# Exploring a minibinder's interface with a Tetrahymena protein

The target is a cyclic nucleotide-binding domain protein from Tetrahymena thermophila.

Target sequence: MIQQNKYFQDLKIFLNSPLQSHQVLHIDLNKNQIGDEGAQNLGFSLAKCTNLSKLVLDLNENKIGAIGVSGIGSALEKCKNLSNLTLNIDKNQIDDKSASQLGSALANCTNLSNLTLNLRCNNIGTIGVQGLGLALAKCINLSNLELNLGVNQINAIGTSSLGFSLAECSNLSNLILYLQSNQIGDEGVLGLSFALGKCTNLSNLELCLQFNQIGDESVLGLGSALTKCTNLSNLTLDLGFNQIGNEGASSLGFALSKFTNLSNLELSLDQNQIGDDGAQGLGSGLGKCNNLQKLVLALSYFHQFKIKVQTK

Starting binder, the first reference: SSSTTTSTARRRLKDENGVQDIVVTVTKTETDDEGRKDVKIVITAKGGPITSEAVEIAFDYAYSN

A model of the two together, with the target as the first chain:
């Protein structure tokens, strides 16, 4: 029982292939300047691949915008057997309209159980991520999601809305969410945290929130919400390059100490404002996790600054 | 240009539940800040889960040089 696995690096070669025979297909066209027209031609041929169950489509850095995404989306709607999709569209020209159109197309892929959607370094804002979220909420069979929205402009409201939509994915057991560099802030993290606390079937969570101007205000809430995911065994939480101080680090340690079933924890807090007191508070809390088999902890080691303070 | 060093310590711990071996790996990367280093601490345990003593030993190892 051997699957037909096909790999293409040339659009013209793919267009001339036996399109109906493909069941597992990988098209690698990264940095090929295919543009909207090339993406539409690709979509036209993909629409004829009616026996696909697994698709990997690498389209990073191709100057694809709304017209190209619409073509790809229309094709995906015709792949009724598709259960596994990896779509890499990093560093293209995806805006809110394009993101919403892609979401609508994915909502029609009703057999999807595994989705990797990479939209890093585009022009997606709050409206675009709301459209994607609403569509993902309709993917009722989704159990594994990797969503990369890093280096966009989804802001606090978009982040909260995405969280609310993910909470409706009741079969989700594995979530990888990259949200670095999106101007999320404490308010966005609090909204996301509330929503993630409802994802009680998660067993694996990776959450990247680097470069989001996150301070102490939200990290207690984040940690507390995650402990409501009582089936969680693996947690990777990347809060590097934010504004978390000693109080935030100690609060996070306290919140995470409430885990009773977590086996593996990777926690990154490098490039924050955490000194020795914060590191001690964090470590004290983490030492109370009863089931940890592996702990990876990234911090920045600081020499304490002596500040000459005038007391009067 | 950053520089990176990695060191490993192995410790045998005894408690009321038996003998546990821990491995602590510390990776330090020098940054552009004055003497500041990014520190990655990896703790693994055999013979039981990571304890608060193991975490304290790992921090002592990482920060005491």
């Amino acid at each position: 029982m051997i699957q037909q696995n096909k790999y293409f690096q040339d659009l013209k070669i793919f267009l001339n292939s036996p399109l109906q025979s493909h069941q597992v297909l990988h098209i690698d066209l990264n940095k090929n300047q295919i543009g909207d027209e090339g993406a539409q031609n690709l979509g036209f041929s993909l629409a004829k691949c009616t026996n696909l169950s697994k698709l990997v489509l690498d389209l990073n850095e191709n100057k694809i915008g709304a017209i190209g995404v619409s073509g790809i989306g229309s094709a995906l709607e015709k792949c009724k057997n598709l259960s596994n999709l990896t779509l890499n569209i990093d560093k293209n020209q995806i805006d809110d309209k394009s993101a919403s159109q892609l979401g609508s197309a994915l909502a029609n892929c009703t057999n999807l159980s595994n989705l990797t959607l990479n939209l890093r370094c585009n022009n997606i804002g709050t409206i675009g991520v709301q459209g994607l979220g609403l569509a993902l909420a309709k993917c009722i069979n989704l159990s594994n999601l990797e969503l990369n929205l890093g280096v966009n402009q989804i802001n606090a409201i978009g982040t909260s809305s995405l969280g609310f939509s993910l909470a409706e994915c009741s079969n989700l057991s594995n979530l990888i969410l990259y949200l670095q560099s999106n101007q999320i802030g404490d308010e966005g993290v609090l909204g996301l945290s509330f929503a993630l606390g409802k994802c009680t079937n998660l067993s694996n969570l990776e959450l990247c929130l680097q470069f989001n101007q996150i301070g102490d205000e939200s990290v207690l809430g984040l940690g507390s919400a995650l402990t409501k995911c009582t089936n969680l065994s693996n947690l990777t939480l990347d809060l590097g390059f934010n504004q978390i101080g000693n109080e935030g680090a100690s609060s996070l340690g306290f919140a995470l100490s409430k885990f009773t079933n977590l086996s593996n924890l990777e926690l990154s807090l490098d490039q924050n404002q955490i000194g020795d007191d914060g590191a001690q508070g964090l470590g004290s809390g983490l030492g109370k996790c009863n089931n940890l088999q592996k702990l990876v902890l990234a911090l920045s080691y600081f020499h304490q600054f002596k500040i000459k303070v005038q007391t009067k | 240009s950053s520089s990176t060093t990695t060191s490993t310590a192995r410790r045998r711990l005894k408690d009321e539940n038996g003998v546990q071996d821990i491995v602590v790996t510390v990776t330090k990367t020098e940054t552009d800040d004055e003497g500041r280093k990014d520190v990655k601490i990896v703790i693994t345990a055999k013979g039981g889960p990571i304890t608060s003593e193991a975490v304290e030993i790992a921090f002592d190892y990482a920060y005491s040089n």

All structures and binding outcomes here are computed predictions, not laboratory measurements.

## 1. T4S

If the binder's first strand carried T4S, would binding suffer?

Result: No, predicted binding holds steady, and the reference stays. Neither threonine nor serine makes lasting contact with the target, which probably explains why the lost methyl group goes unnoticed.

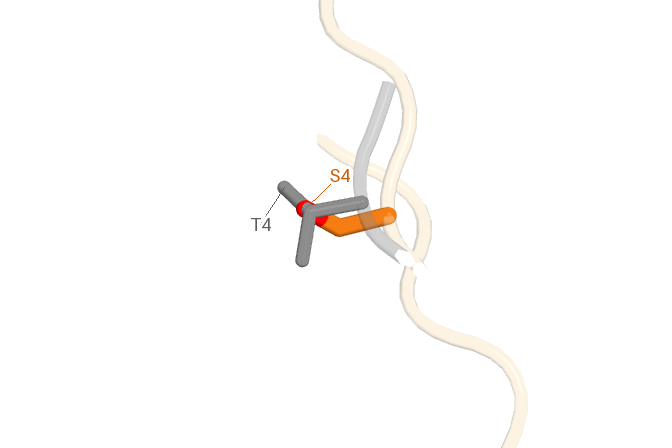
T4S, with the old side chain gray and the new one orange; target residues, blue in these close-ups, are too distant to appear here. In every panel, a dashed line is a polar contact in that particular model; some don't hold up in repeat predictions, and the text doesn't count them.

## 2. I50V

Does I50V, in the loop before the binder's helix, hurt binding?

Result: Yes, it is predicted to hurt, and I50 stays. Isoleucine makes a backbone hydrogen bond with target L292 and nestles against L292, Q293, K294 and L295. With valine, the binder cannot be placed reliably, suggesting that this spot needs isoleucine's extra reach.

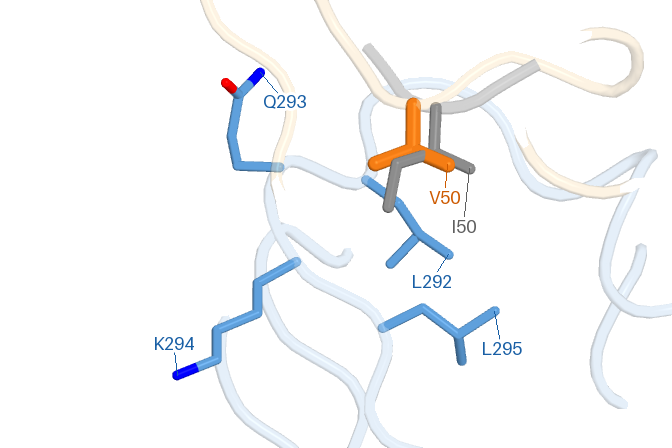
I50V beside target L292, Q293, K294 and L295.

## 3. A62V

Were the binder's helix to carry A62V, how would it fare?

Result: Likely better, and this variant becomes the reference. Alanine has no stable contact, whereas valine rests against target Y301 and hydrogen-bonds to it through the binder's backbone. Covering the aromatic ring with a larger nonpolar group plausibly helps. Elsewhere, binder Y63 gains a hydrogen bond to the backbone of target Q280, while binder R36 and D38 lose theirs to target Q271.

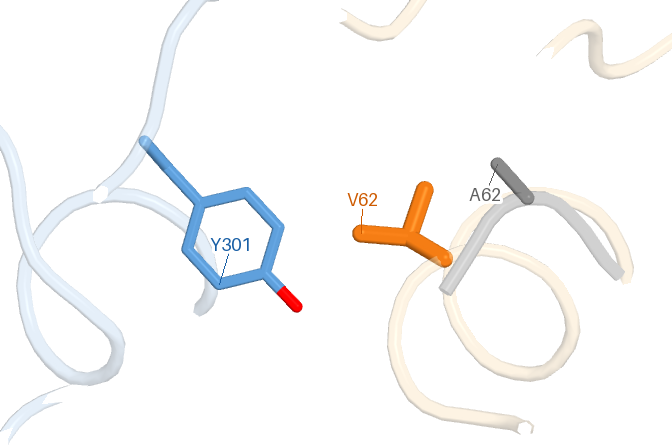
A62V beside target Y301.

## 4. I41Q

If I41Q were made in the binder's third strand, would binding suffer?

Result: Yes, predicted binding suffers badly, so I41 stays. Isoleucine pairs its backbone with target L297 and also lies against that leucine. Glutamine leaves no dependable binding arrangement, probably because its polar amide is costly to bury on a nonpolar surface.

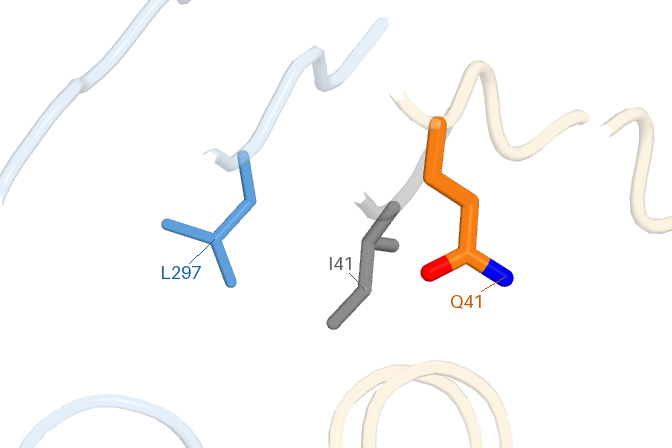
I41Q beside target L297.

## 5. G35V

Does G35V, at the start of the binder's third strand, hurt binding?

Result: No, it is predicted to help greatly, and it joins the reference. Glycine only grazes target Y301, F302 and H303. Valine forms a backbone hydrogen bond with H303 and contacts target F305. Branched valine favors a strand shape far more than flexible glycine does, so it may extend the pairing between the proteins. The gain comes even though binder V62 and Y63 lose their hydrogen bonds to the target.

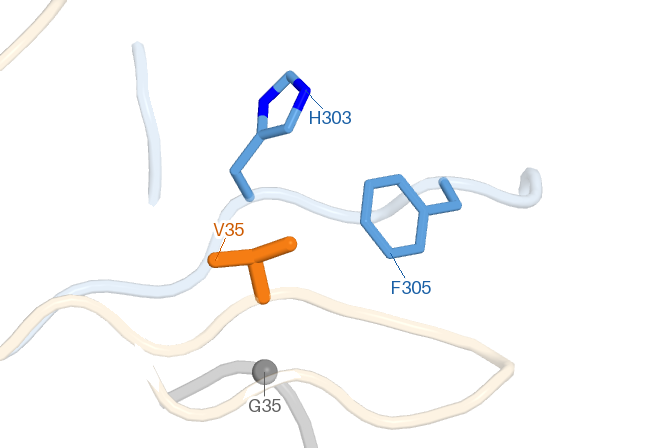
G35V beside target H303 and F305.

## 6. Y63F

With Y63F in its helix, how would the binder compare with the reference?

Result: Likely worse, so the reference stands. Tyrosine leans on target Q280, while phenylalanine, lacking the hydroxyl, also reaches A279 and Y301. Among other shifts, binder V35 trades target F305 for F302, and binder V39 stops packing against target L299. These mixed changes do not clearly explain the decline.

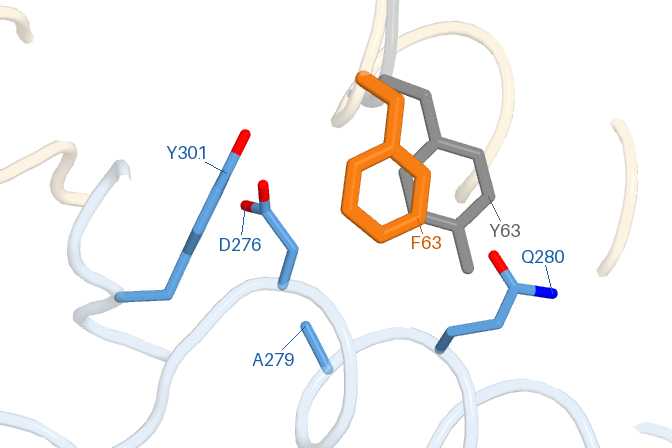
Y63F beside target D276, A279, Q280 and Y301.

## 7. K37Y, V42K, A45I and P49K

If the binder's third strand and following loop took K37Y, V42K, A45I and P49K, would binding suffer?

Result: Yes, modelled binding suffers, and none is kept. Binder Y37 and I45 preserve the backbone pairing, and K49 adds a hydrogen bond to target N291. However, binder K42 brings a positive charge near target K294, and binder I50 loses contact with target L295. Repulsion is a plausible cause, though no replacement is tested separately.

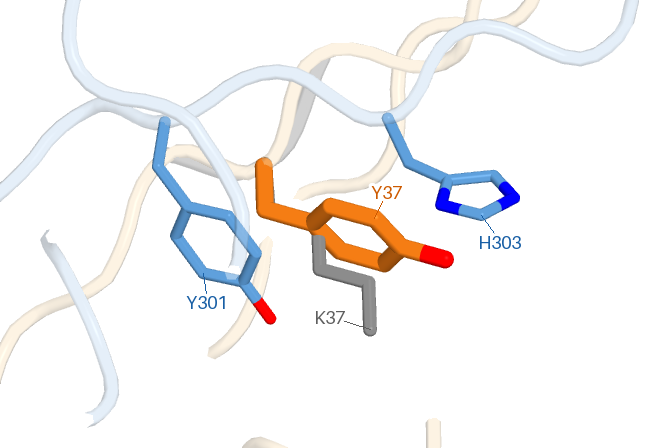
K37Y beside target Y301 and H303.

## 8. R36F, I43F, I50L and F59V

Do R36F, I43F, I50L and F59V together hurt the binder's binding?

Result: Yes, the predicted damage is large, and all are discarded. In the reference, binder R36 touches target F302, binder I43 and I50 meet target L295, and binder F59 covers target G283, L286 and L297. The variant finds no trustworthy placement. Reshaping several fitted side chains may spoil the packing even when the replacements are all nonpolar, but the blame cannot be divided.

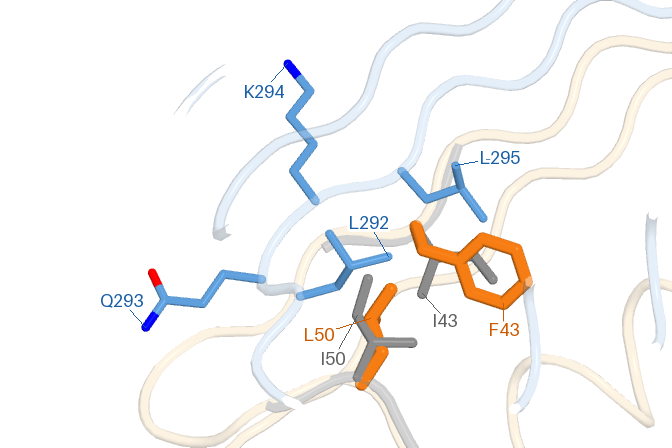
I50L and I43F beside target L292, Q293, K294 and L295.

## 9. F59Q

Were the binder's helix to carry F59Q, how would it fare?

Result: Likely far worse than the reference, which keeps F59. The ring bridges G283 and L286 in the target's helix and L297 in its strand. Glutamine merely brushes target G283 and S284, suggesting that this patch needs a large hydrophobic group.

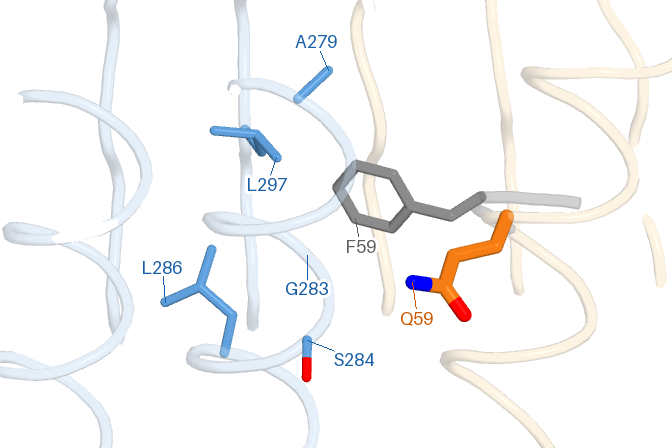
F59Q beside target A279, G283, S284, L286 and L297.

## 10. A9E, K37L, G48D and Y63F

If the binder took A9E, K37L, G48D and Y63F, would binding suffer?

Result: No, predicted binding actually improves, and all four enter the reference. Binder E9, in the first strand, has no lasting target contact, and loop residue D48 only skims target Q293, as glycine does. Binder L37 keeps the backbone bond and packing with target Y301, and binder F63 meets target A279, Q280 and Y301. Target Q293 also gains packing from binder A45 and a hydrogen bond from the backbone of binder G47.

Leucine and phenylalanine may give target Y301 more suitable nonpolar surroundings. Since Y63F alone is unfavorable, the gain appears to depend on one or more of its companions.

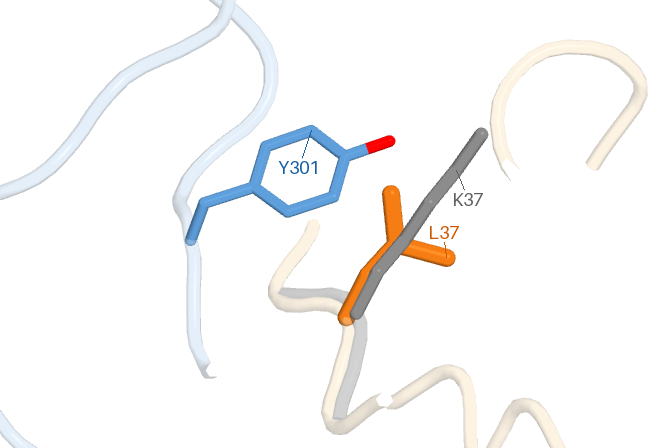
K37L beside target Y301.

## 11. A45S

Does A45S, at the end of the binder's third strand, hurt binding?

Result: No, computed binding is essentially unchanged, and A45 stays. Serine loses alanine's packing against target Q293 but keeps the backbone hydrogen bond, so that packing seems to contribute little.

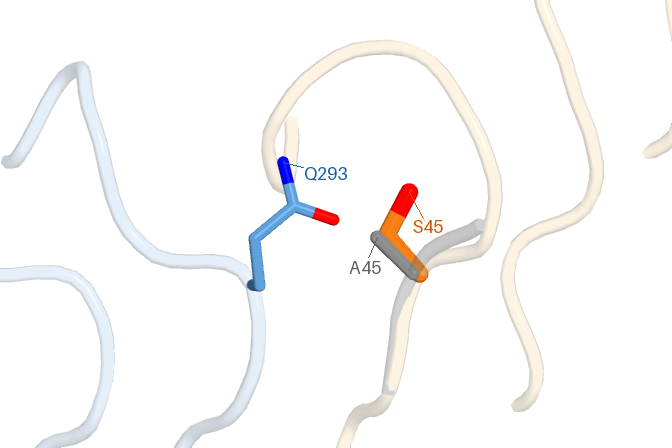
A45S beside target Q293.

## 12. V35W, L37N, V39W and K40W

How would the binder fare with V35W, L37N, V39W and K40W along its third strand?

Result: Likely far worse than the reference, and none is retained. The backbone bonds survive and binder W35 reaches target I307, but binder N37 and W39 no longer pack against target Y301 and L299, respectively. Binder F59 also loses target L286. Backbone pairing apparently cannot make up for poorly fitting side chains, although no single culprit is isolated.

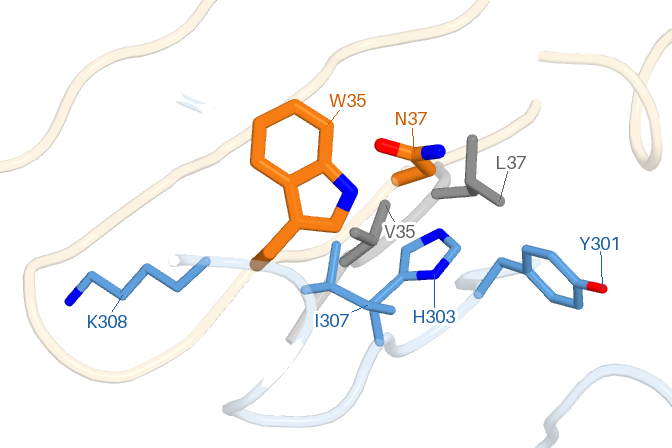
V35W and L37N beside target Y301, H303, I307 and K308.

## 13. E34D, R36L, K40F and T44V

If E34D, R36L, K40F and T44V were made in and just before the binder's third strand, would binding suffer?

Result: Yes, binding is expected to weaken, so the reference stands. Binder L36 and F40 keep their predecessors' contacts. The shorter D34 loses target F302, and binder V44 only grazes target K294, against which threonine rests. Either loss might matter, and the added hydrophobic surface finds no new packing partner.

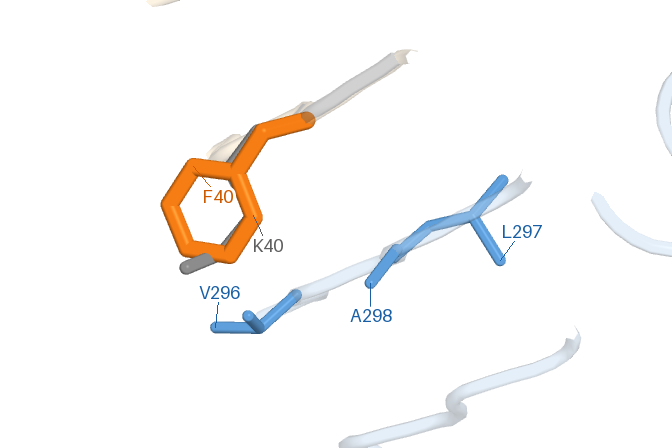
K40F beside target V296, L297 and A298.

## 14. D33L, D38K, A45I and I50Y

Do D33L, D38K, A45I and I50Y, in the binder's third strand and flanking loops, hurt binding?

Result: Yes, they are predicted to hurt severely, and all are dropped. No reliable complex emerges, so the new contacts are unknown. D38K removes the aspartate that hydrogen-bonds to target S300, and I50Y puts a bulky ring where isoleucine fits along target L292 to L295. The latter is a reasonable suspect given I50V, but the other replacements may contribute.

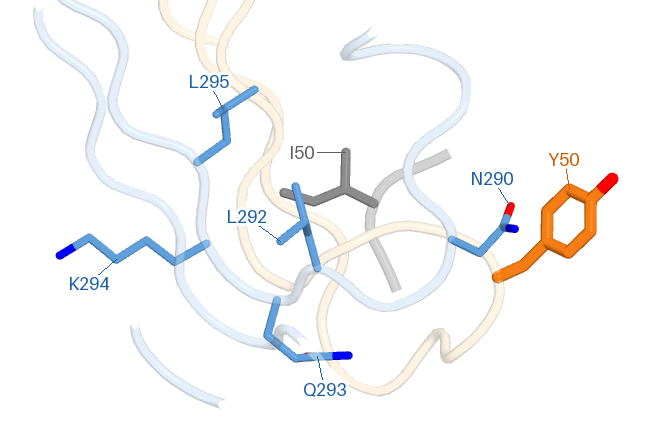
I50Y, laid onto the earlier design's pose, beside target N290, L292, Q293, K294 and L295.

## What the predictions favor

The best design is variant 10, predicted to bind far better than the start. It carries A9E, G35V, K37L, G48D, A62V and Y63F.

Final sequence: SSSTTTSTERRRLKDENGVQDIVVTVTKTETDDEVRLDVKIVITAKGDPITSEAVEIAFDYVFSN

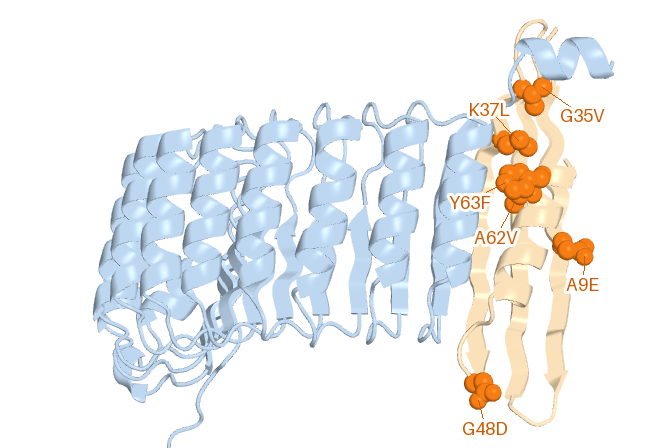
The final complex, with the target pale blue, the binder pale orange and side chains that differ from the start as orange spheres.

The predictions favor a binder that extends the target's sheet. Binder positions 35, 37, 39, 41, 43 and 45 pair their backbones with target H303, Y301, L299, L297, L295 and Q293, respectively. Medium-sized nonpolar side chains suit most of this row, with the clearest evidence for V35 and I41, while position 45 accepts alanine or serine.

Beyond the strand, the favored binder has isoleucine at 50, a large hydrophobic ring at 59, and valine at 62 against target Y301. Binder L37 and F63 are supported only as part of a combination.

The changes to avoid are polar replacements such as glutamine at binder positions 41 and 59, shortening I50, and returning to glycine at 35. Combined variants also caution, less conclusively, against crowding the strand with bulky rings or placing positive charge beside target K294.